Researcher: How does a nanobody grip a surface where greasy side chains lie among glutamates and amides? Covering the nonpolar parts risks stripping water from polar groups that then need new partners. The target is a glutaredoxin family protein from Desulfobulbales, possibly just one domain of it.

Target sequence: MTENAMNKMPVRIYSLSTCVHCAALKKMLQRHDIPFEFTDIDLMAKDERRQFLQEIAPYNPQKTFPIIIINNKAIVGFRREMIERELGIS

Starting nanobody: QVQLQESGGGLVQAGGSLRLSCAASGRTNFIYAMGWFRQAPGKEREFVATVYRISGKTVYADFVKGRFTLSRDNAKNMVYLQMNSLKPEDTAVYYCGADLRPAAKFSEEKVDYWGQGTQVTVSS

Modeller: The structures and the outcomes all come from a model's predictions, with nothing measured in a lab. Numbering runs sequentially along each chain, without an antibody scheme. Each step is compared with the baseline, the best design so far. That is initially the starting nanobody, which the model cannot place reliably on the target.

Researcher: What does Y52E+R53N do in the binder's CDR2?

Modeller: It ranks worse. The pair removes an aromatic ring and a positive charge and adds an acid. Neither version has a dependable pose, so there are no contacts to explain the drop.

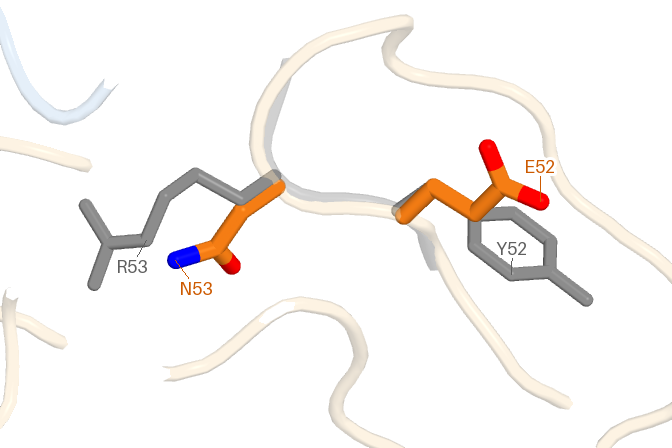
Y52E+R53N, with the old binder laid onto the new pose and no target residue near enough to draw; close-ups show old side chains in gray, new ones in orange and target residues in blue. Each close-up shows one of several predicted models, with close polar atoms joined by dashes; the text goes by what most predictions agree on, which may be fewer bonds.

Researcher: And T28R+F30Y, in CDR1?

Modeller: The calculation disfavors it. A small hydroxyl side chain becomes long and cationic, and a ring gains a hydroxyl. The placement stays uncertain, leaving the cause open.

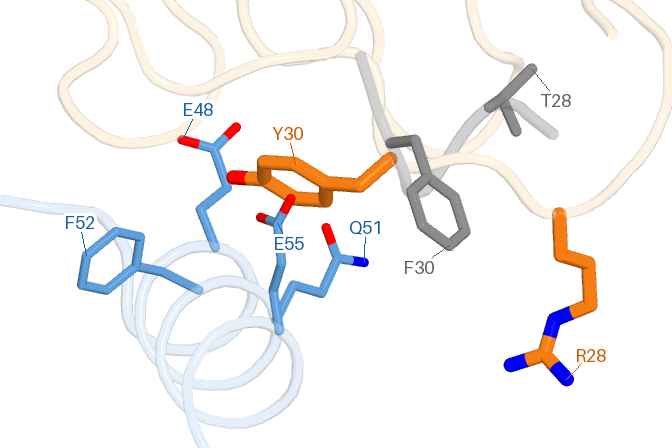
T28R+F30Y, with the old binder laid onto the new pose, near target E48, Q51, F52 and E55.

Researcher: What about Y32I alone?

Modeller: By the model, it is less likely to bind. Trading this flat CDR1 ring for a branched aliphatic group is the only change, though without a settled pose I cannot say what is lost.

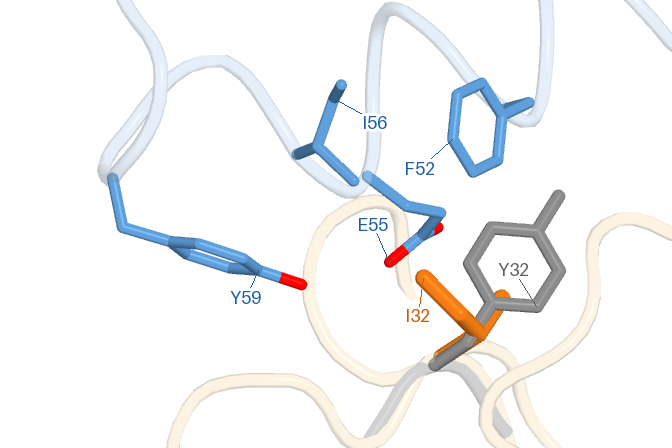
Y32I, with the old binder laid onto the new pose, near target F52, E55, I56 and Y59.

Researcher: How does S55N+R101L fare?

Modeller: Worse than the baseline. CDR2 gains an amide and CDR3 exchanges a positive charge for a hydrocarbon, but no trustworthy interface appears to show which matters.

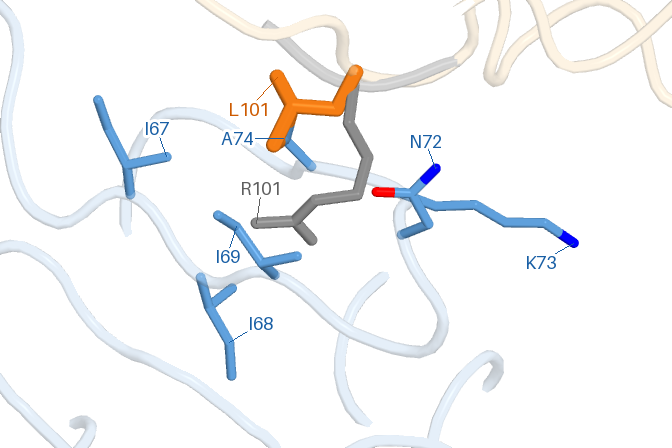
R101L, with the old binder laid onto the new pose, near target I67, I68, I69 and N72.

Researcher: Suppose we take N29S+G56R.

Modeller: That ranks worse too. It shortens a polar side chain in CDR1 and replaces a flexible glycine in CDR2. The binder's position remains too uncertain for a structural explanation.

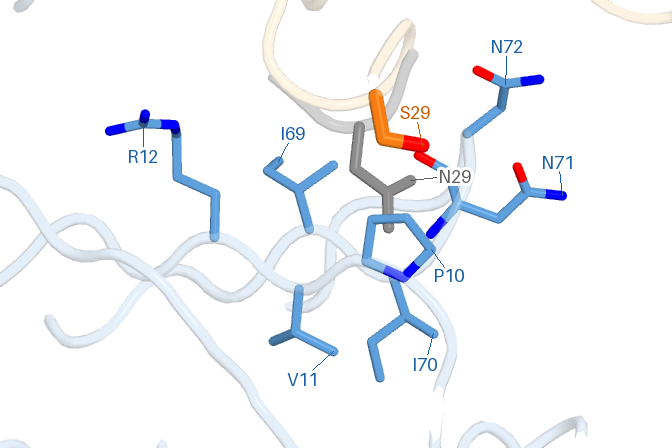
N29S near target P10, R12, I69, N71 and N72.

Researcher: And Y32D+I54V?

Modeller: It is disfavored. Both replacements shrink the nonpolar surface of the loops, and one adds a negative charge, but again there are no reliable contacts to compare. The starting sequence is still the baseline.

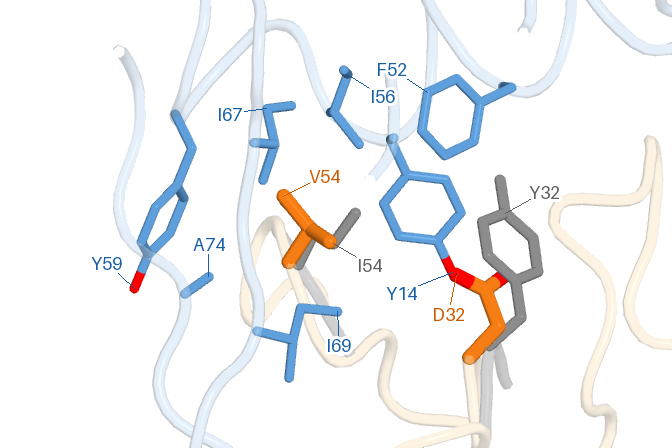
Y32D+I54V near target Y14, F52, I56, Y59 and I69.

Researcher: What happens with Y32F+R53M?

Modeller: This ranks better and becomes the baseline. There is now a pose to read, in which the binder's F32 lies against F52 and E55 on a target helix. A phenyl ring suits an aromatic neighbor and the methylenes of a glutamate. The binder's M53 makes no consistent contact, so any effect of removing that arginine may be indirect. This step cannot divide the credit between the two.

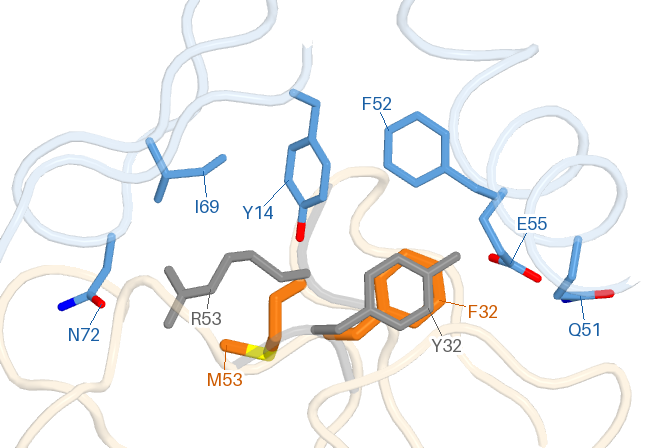
Y32F+R53M near target Y14, Q51, F52 and E55.

Researcher: From there, what does G26S+I54L do?

Modeller: It ranks far worse. In the baseline, the binder's G26 in CDR1 only grazes target M9, while I54 in CDR2 nestles against target Y14 and I56. The variant has no dependable pose. Leucine is about as greasy as isoleucine but branches differently, so shape may matter here. Alternatively, CDR1 may need the backbone freedom of glycine.

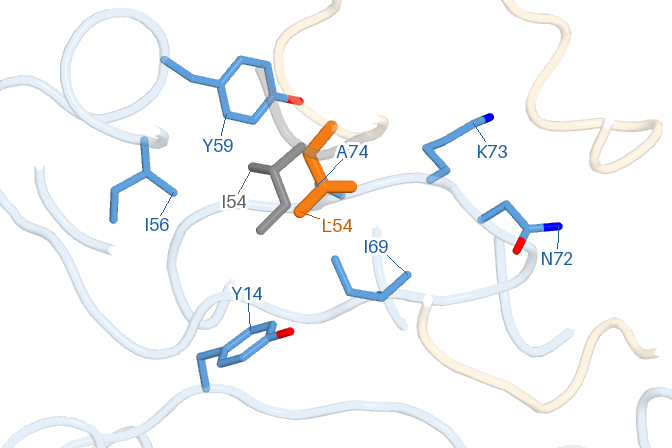
I54L, with the variant laid onto the earlier design's pose, near target Y14, I56, Y59 and I69.

Researcher: How about Y52Q+A104Y?

Modeller: The calculation strongly disfavors it. The binder's Y52 rests against target E55, and A104 in CDR3 just brushes target Q51. After the replacements, the model can no longer place the binder. Glutamine lacks the ring's broad face, and a tyrosine may crowd the space that alanine occupies; either could be responsible.

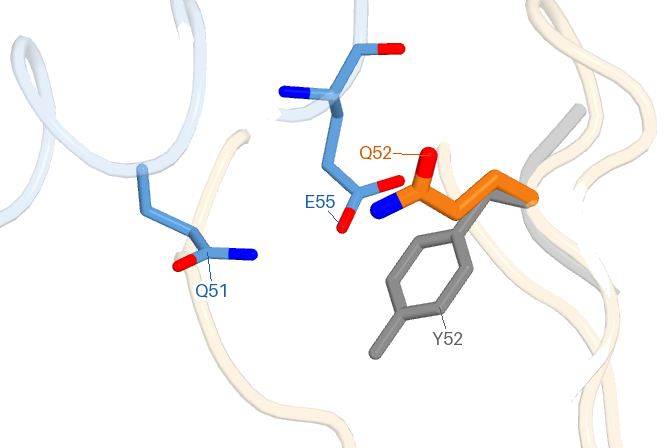
Y52Q, with the variant laid onto the earlier design's pose, near target Q51 and E55.

Researcher: What of T28S+N29D, both fairly conservative replacements?

Modeller: The model finds that design much less likely to bind. The binder's T28 hydrogen bonds to target N72. N29 sits against target M9 and I69 and hydrogen bonds to the backbone of P10 and N72, with its own backbone also bonding to N72. The variant loses this defined arrangement. Aspartate keeps asparagine's shape but lacks its side-chain donor and brings a charge that is costly to bury. That is a plausible cause, although T28S may contribute.

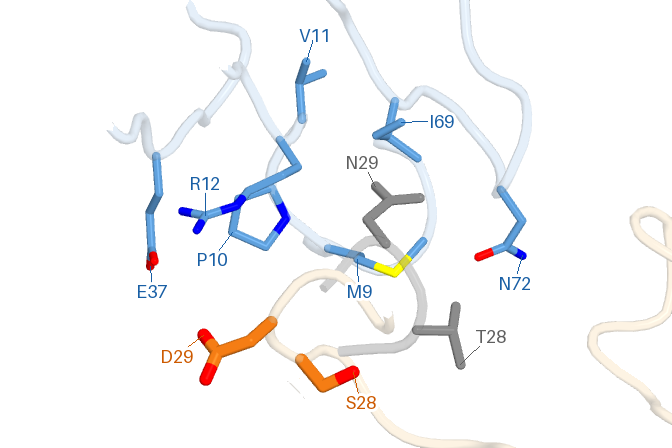
T28S+N29D, with the variant laid onto the earlier design's pose, near target M9, P10, I69 and N72.

Researcher: And N29G+A104Y?

Modeller: Far worse than the baseline, with no reliable placement. Glycine removes the amide that reaches the target backbone, along with the surface that meets target M9 and I69. But A104Y again puts a large ring where alanine lightly touches target Q51, so the loss cannot be assigned to position 29 alone.

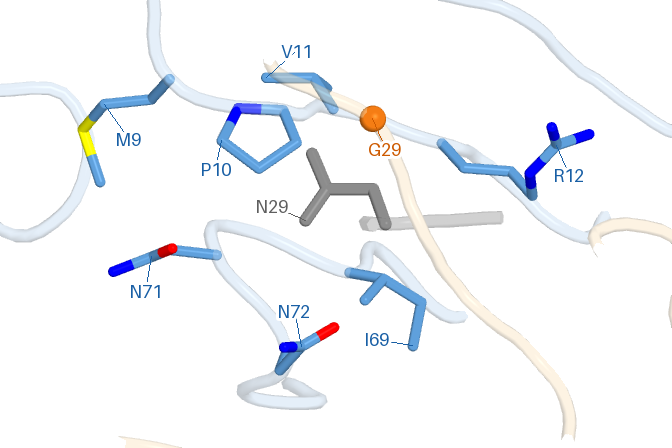
N29G near target M9, P10, I69, N71 and N72.

Researcher: What does N29M+I54M give?

Modeller: It is heavily disfavored, and the pose becomes uncertain. At binder position 29, methionine could meet the nonpolar neighbors but cannot reproduce the amide's hydrogen bonds. At 54, it puts a flexible chain in place of the compact branch against target Y14 and I56. My inference is that greasiness alone is insufficient in at least one of these places.

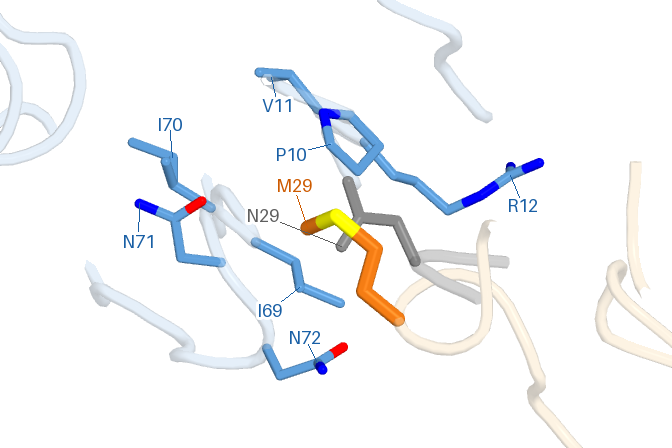
N29M near target P10, R12, I69, N71 and N72.

Researcher: How does K57R+A103S compare?

Modeller: The calculation favors it, and both replacements enter the baseline. In CDR2, K57 only skims target E55, whereas R57 forms a salt bridge with it. The charge is unchanged, so arginine's reach and broad hydrogen-bonding tip may be what helps. In CDR3, A103's faint contact with target Q51 becomes a hydrogen bond from the backbone of S103. Either change could account for the gain.

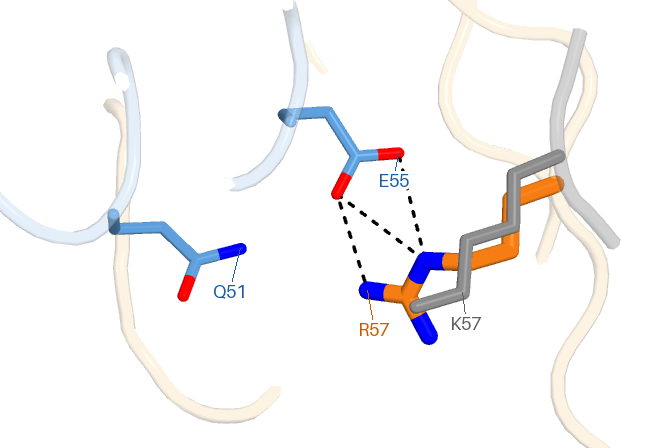
K57R near target Q51 and E55.

Researcher: What about S55R in the binder's CDR2?

Modeller: It ranks far better and is carried forward. The serine makes a hydrogen bond to target E55. The arginine forms a salt bridge with that glutamate, hydrogen bonds to its backbone, and lies along target P58 and Y59 in the adjoining loop. Elsewhere, the binder's I54 picks up contact with target Y14 and F52, and framework N74 settles against target N72.

Because this replacement comes alone, the predicted gain belongs to it. Arginine seems to suit both the acid and the rings beside it, and may help seat the rest of the binder.

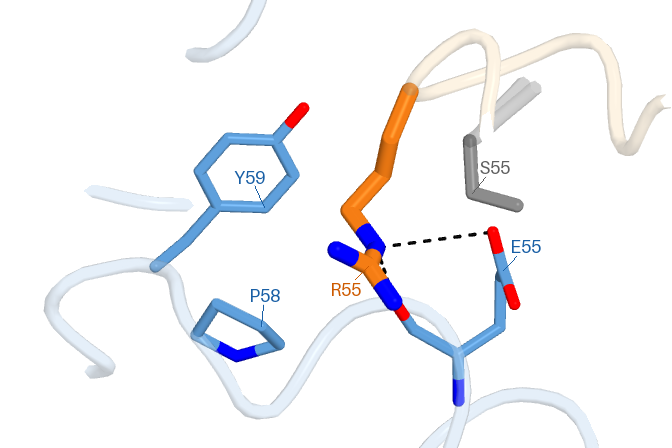
S55R near target E55, P58 and Y59.

Researcher: On that baseline, what does R27K+N29D do?

Modeller: By the model, binding becomes far less likely. The binder's R27 in CDR1 forms a salt bridge with target E37. N29 still meets target M9 and I69, and now bonds to the backbone of P10, N71 and N72. The variant has no dependable pose. Lysine keeps the charge but may pair less well. Aspartate now features in repeated large losses with different partners, which points toward a need for the neutral amide without isolating it.

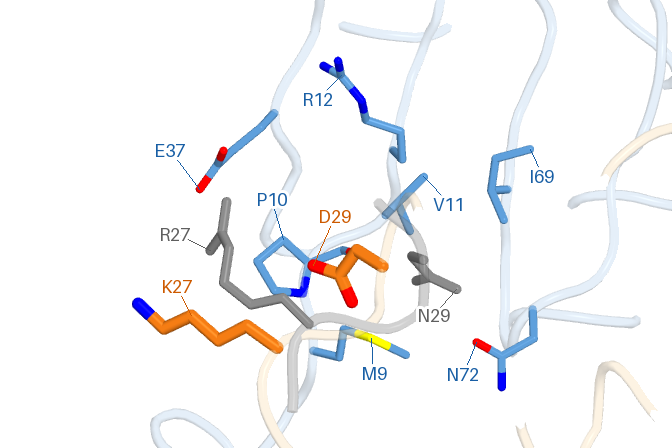
R27K+N29D, with the variant laid onto the earlier design's pose, near target P10, E37, I69 and N72.

Researcher: And F32Y+E108D?

Modeller: The ranking is about the same, and the baseline stays. The binder's Y32 meets target F52 and E55 just as F32 does, while neither acid at CDR3 position 108 keeps a contact. The hydroxyl seems tolerated. That hints that R53M mattered in the earlier gain from Y32F+R53M, though the background has since changed.

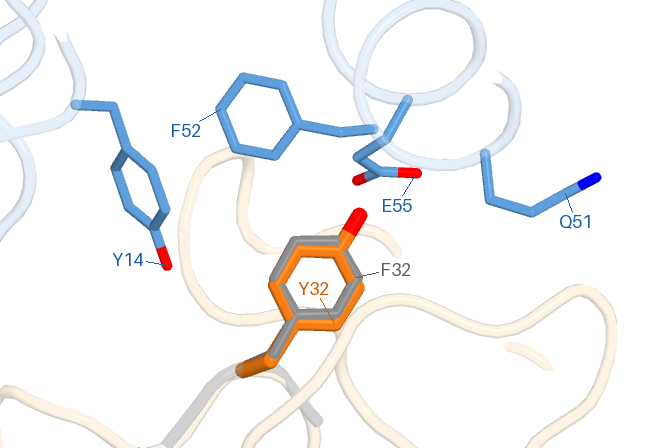
F32Y near target Y14, Q51, F52 and E55.

Researcher: Which design comes out best overall?

Modeller: The one carrying Y32F+R53M+S55R+K57R+A103S. It ranks far better than the start, although the model is only moderately confident of its interface.

Final sequence: QVQLQESGGGLVQAGGSLRLSCAASGRTNFIFAMGWFRQAPGKEREFVATVYMIRGRTVYADFVKGRFTLSRDNAKNMVYLQMNSLKPEDTAVYYCGADLRPSAKFSEEKVDYWGQGTQVTVSS

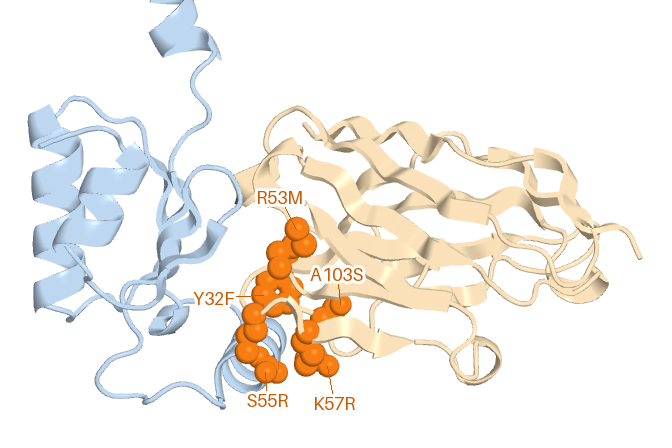
The whole final complex, with the target in pale blue, the binder in pale orange and the side chains that differ from the start as orange spheres.

Researcher: So what does this target want from a binder?

Modeller: The predictions favor arginines facing its glutamates. Binder R55 and R57 converge on target E55, R27 pairs with E37, and R101 with E48. The evidence is clearest for R55, which also covers target P58 and Y59.

They also favor fitted nonpolar surfaces: an aromatic ring, phenylalanine or tyrosine, at binder position 32 against target F52, and isoleucine at 54 against Y14, F52 and I56. Binder Y52 rests on target E55, F30 on P10, R12 and E37, and P102 on E48, Q51 and F52.

At the target loops around P10 and N72, the modelled interface relies on neutral hydrogen-bonding groups. Binder N29 reaches the backbone, and T28 and framework N74 and N77 all engage target N72.

The changes to avoid, by these predictions, are replacing binder N29 or I54, even with close relatives, removing the ring at 32 or 52, and putting a bulky ring at 104. Most of those warnings come from paired replacements, so the cost of each alone remains uncertain.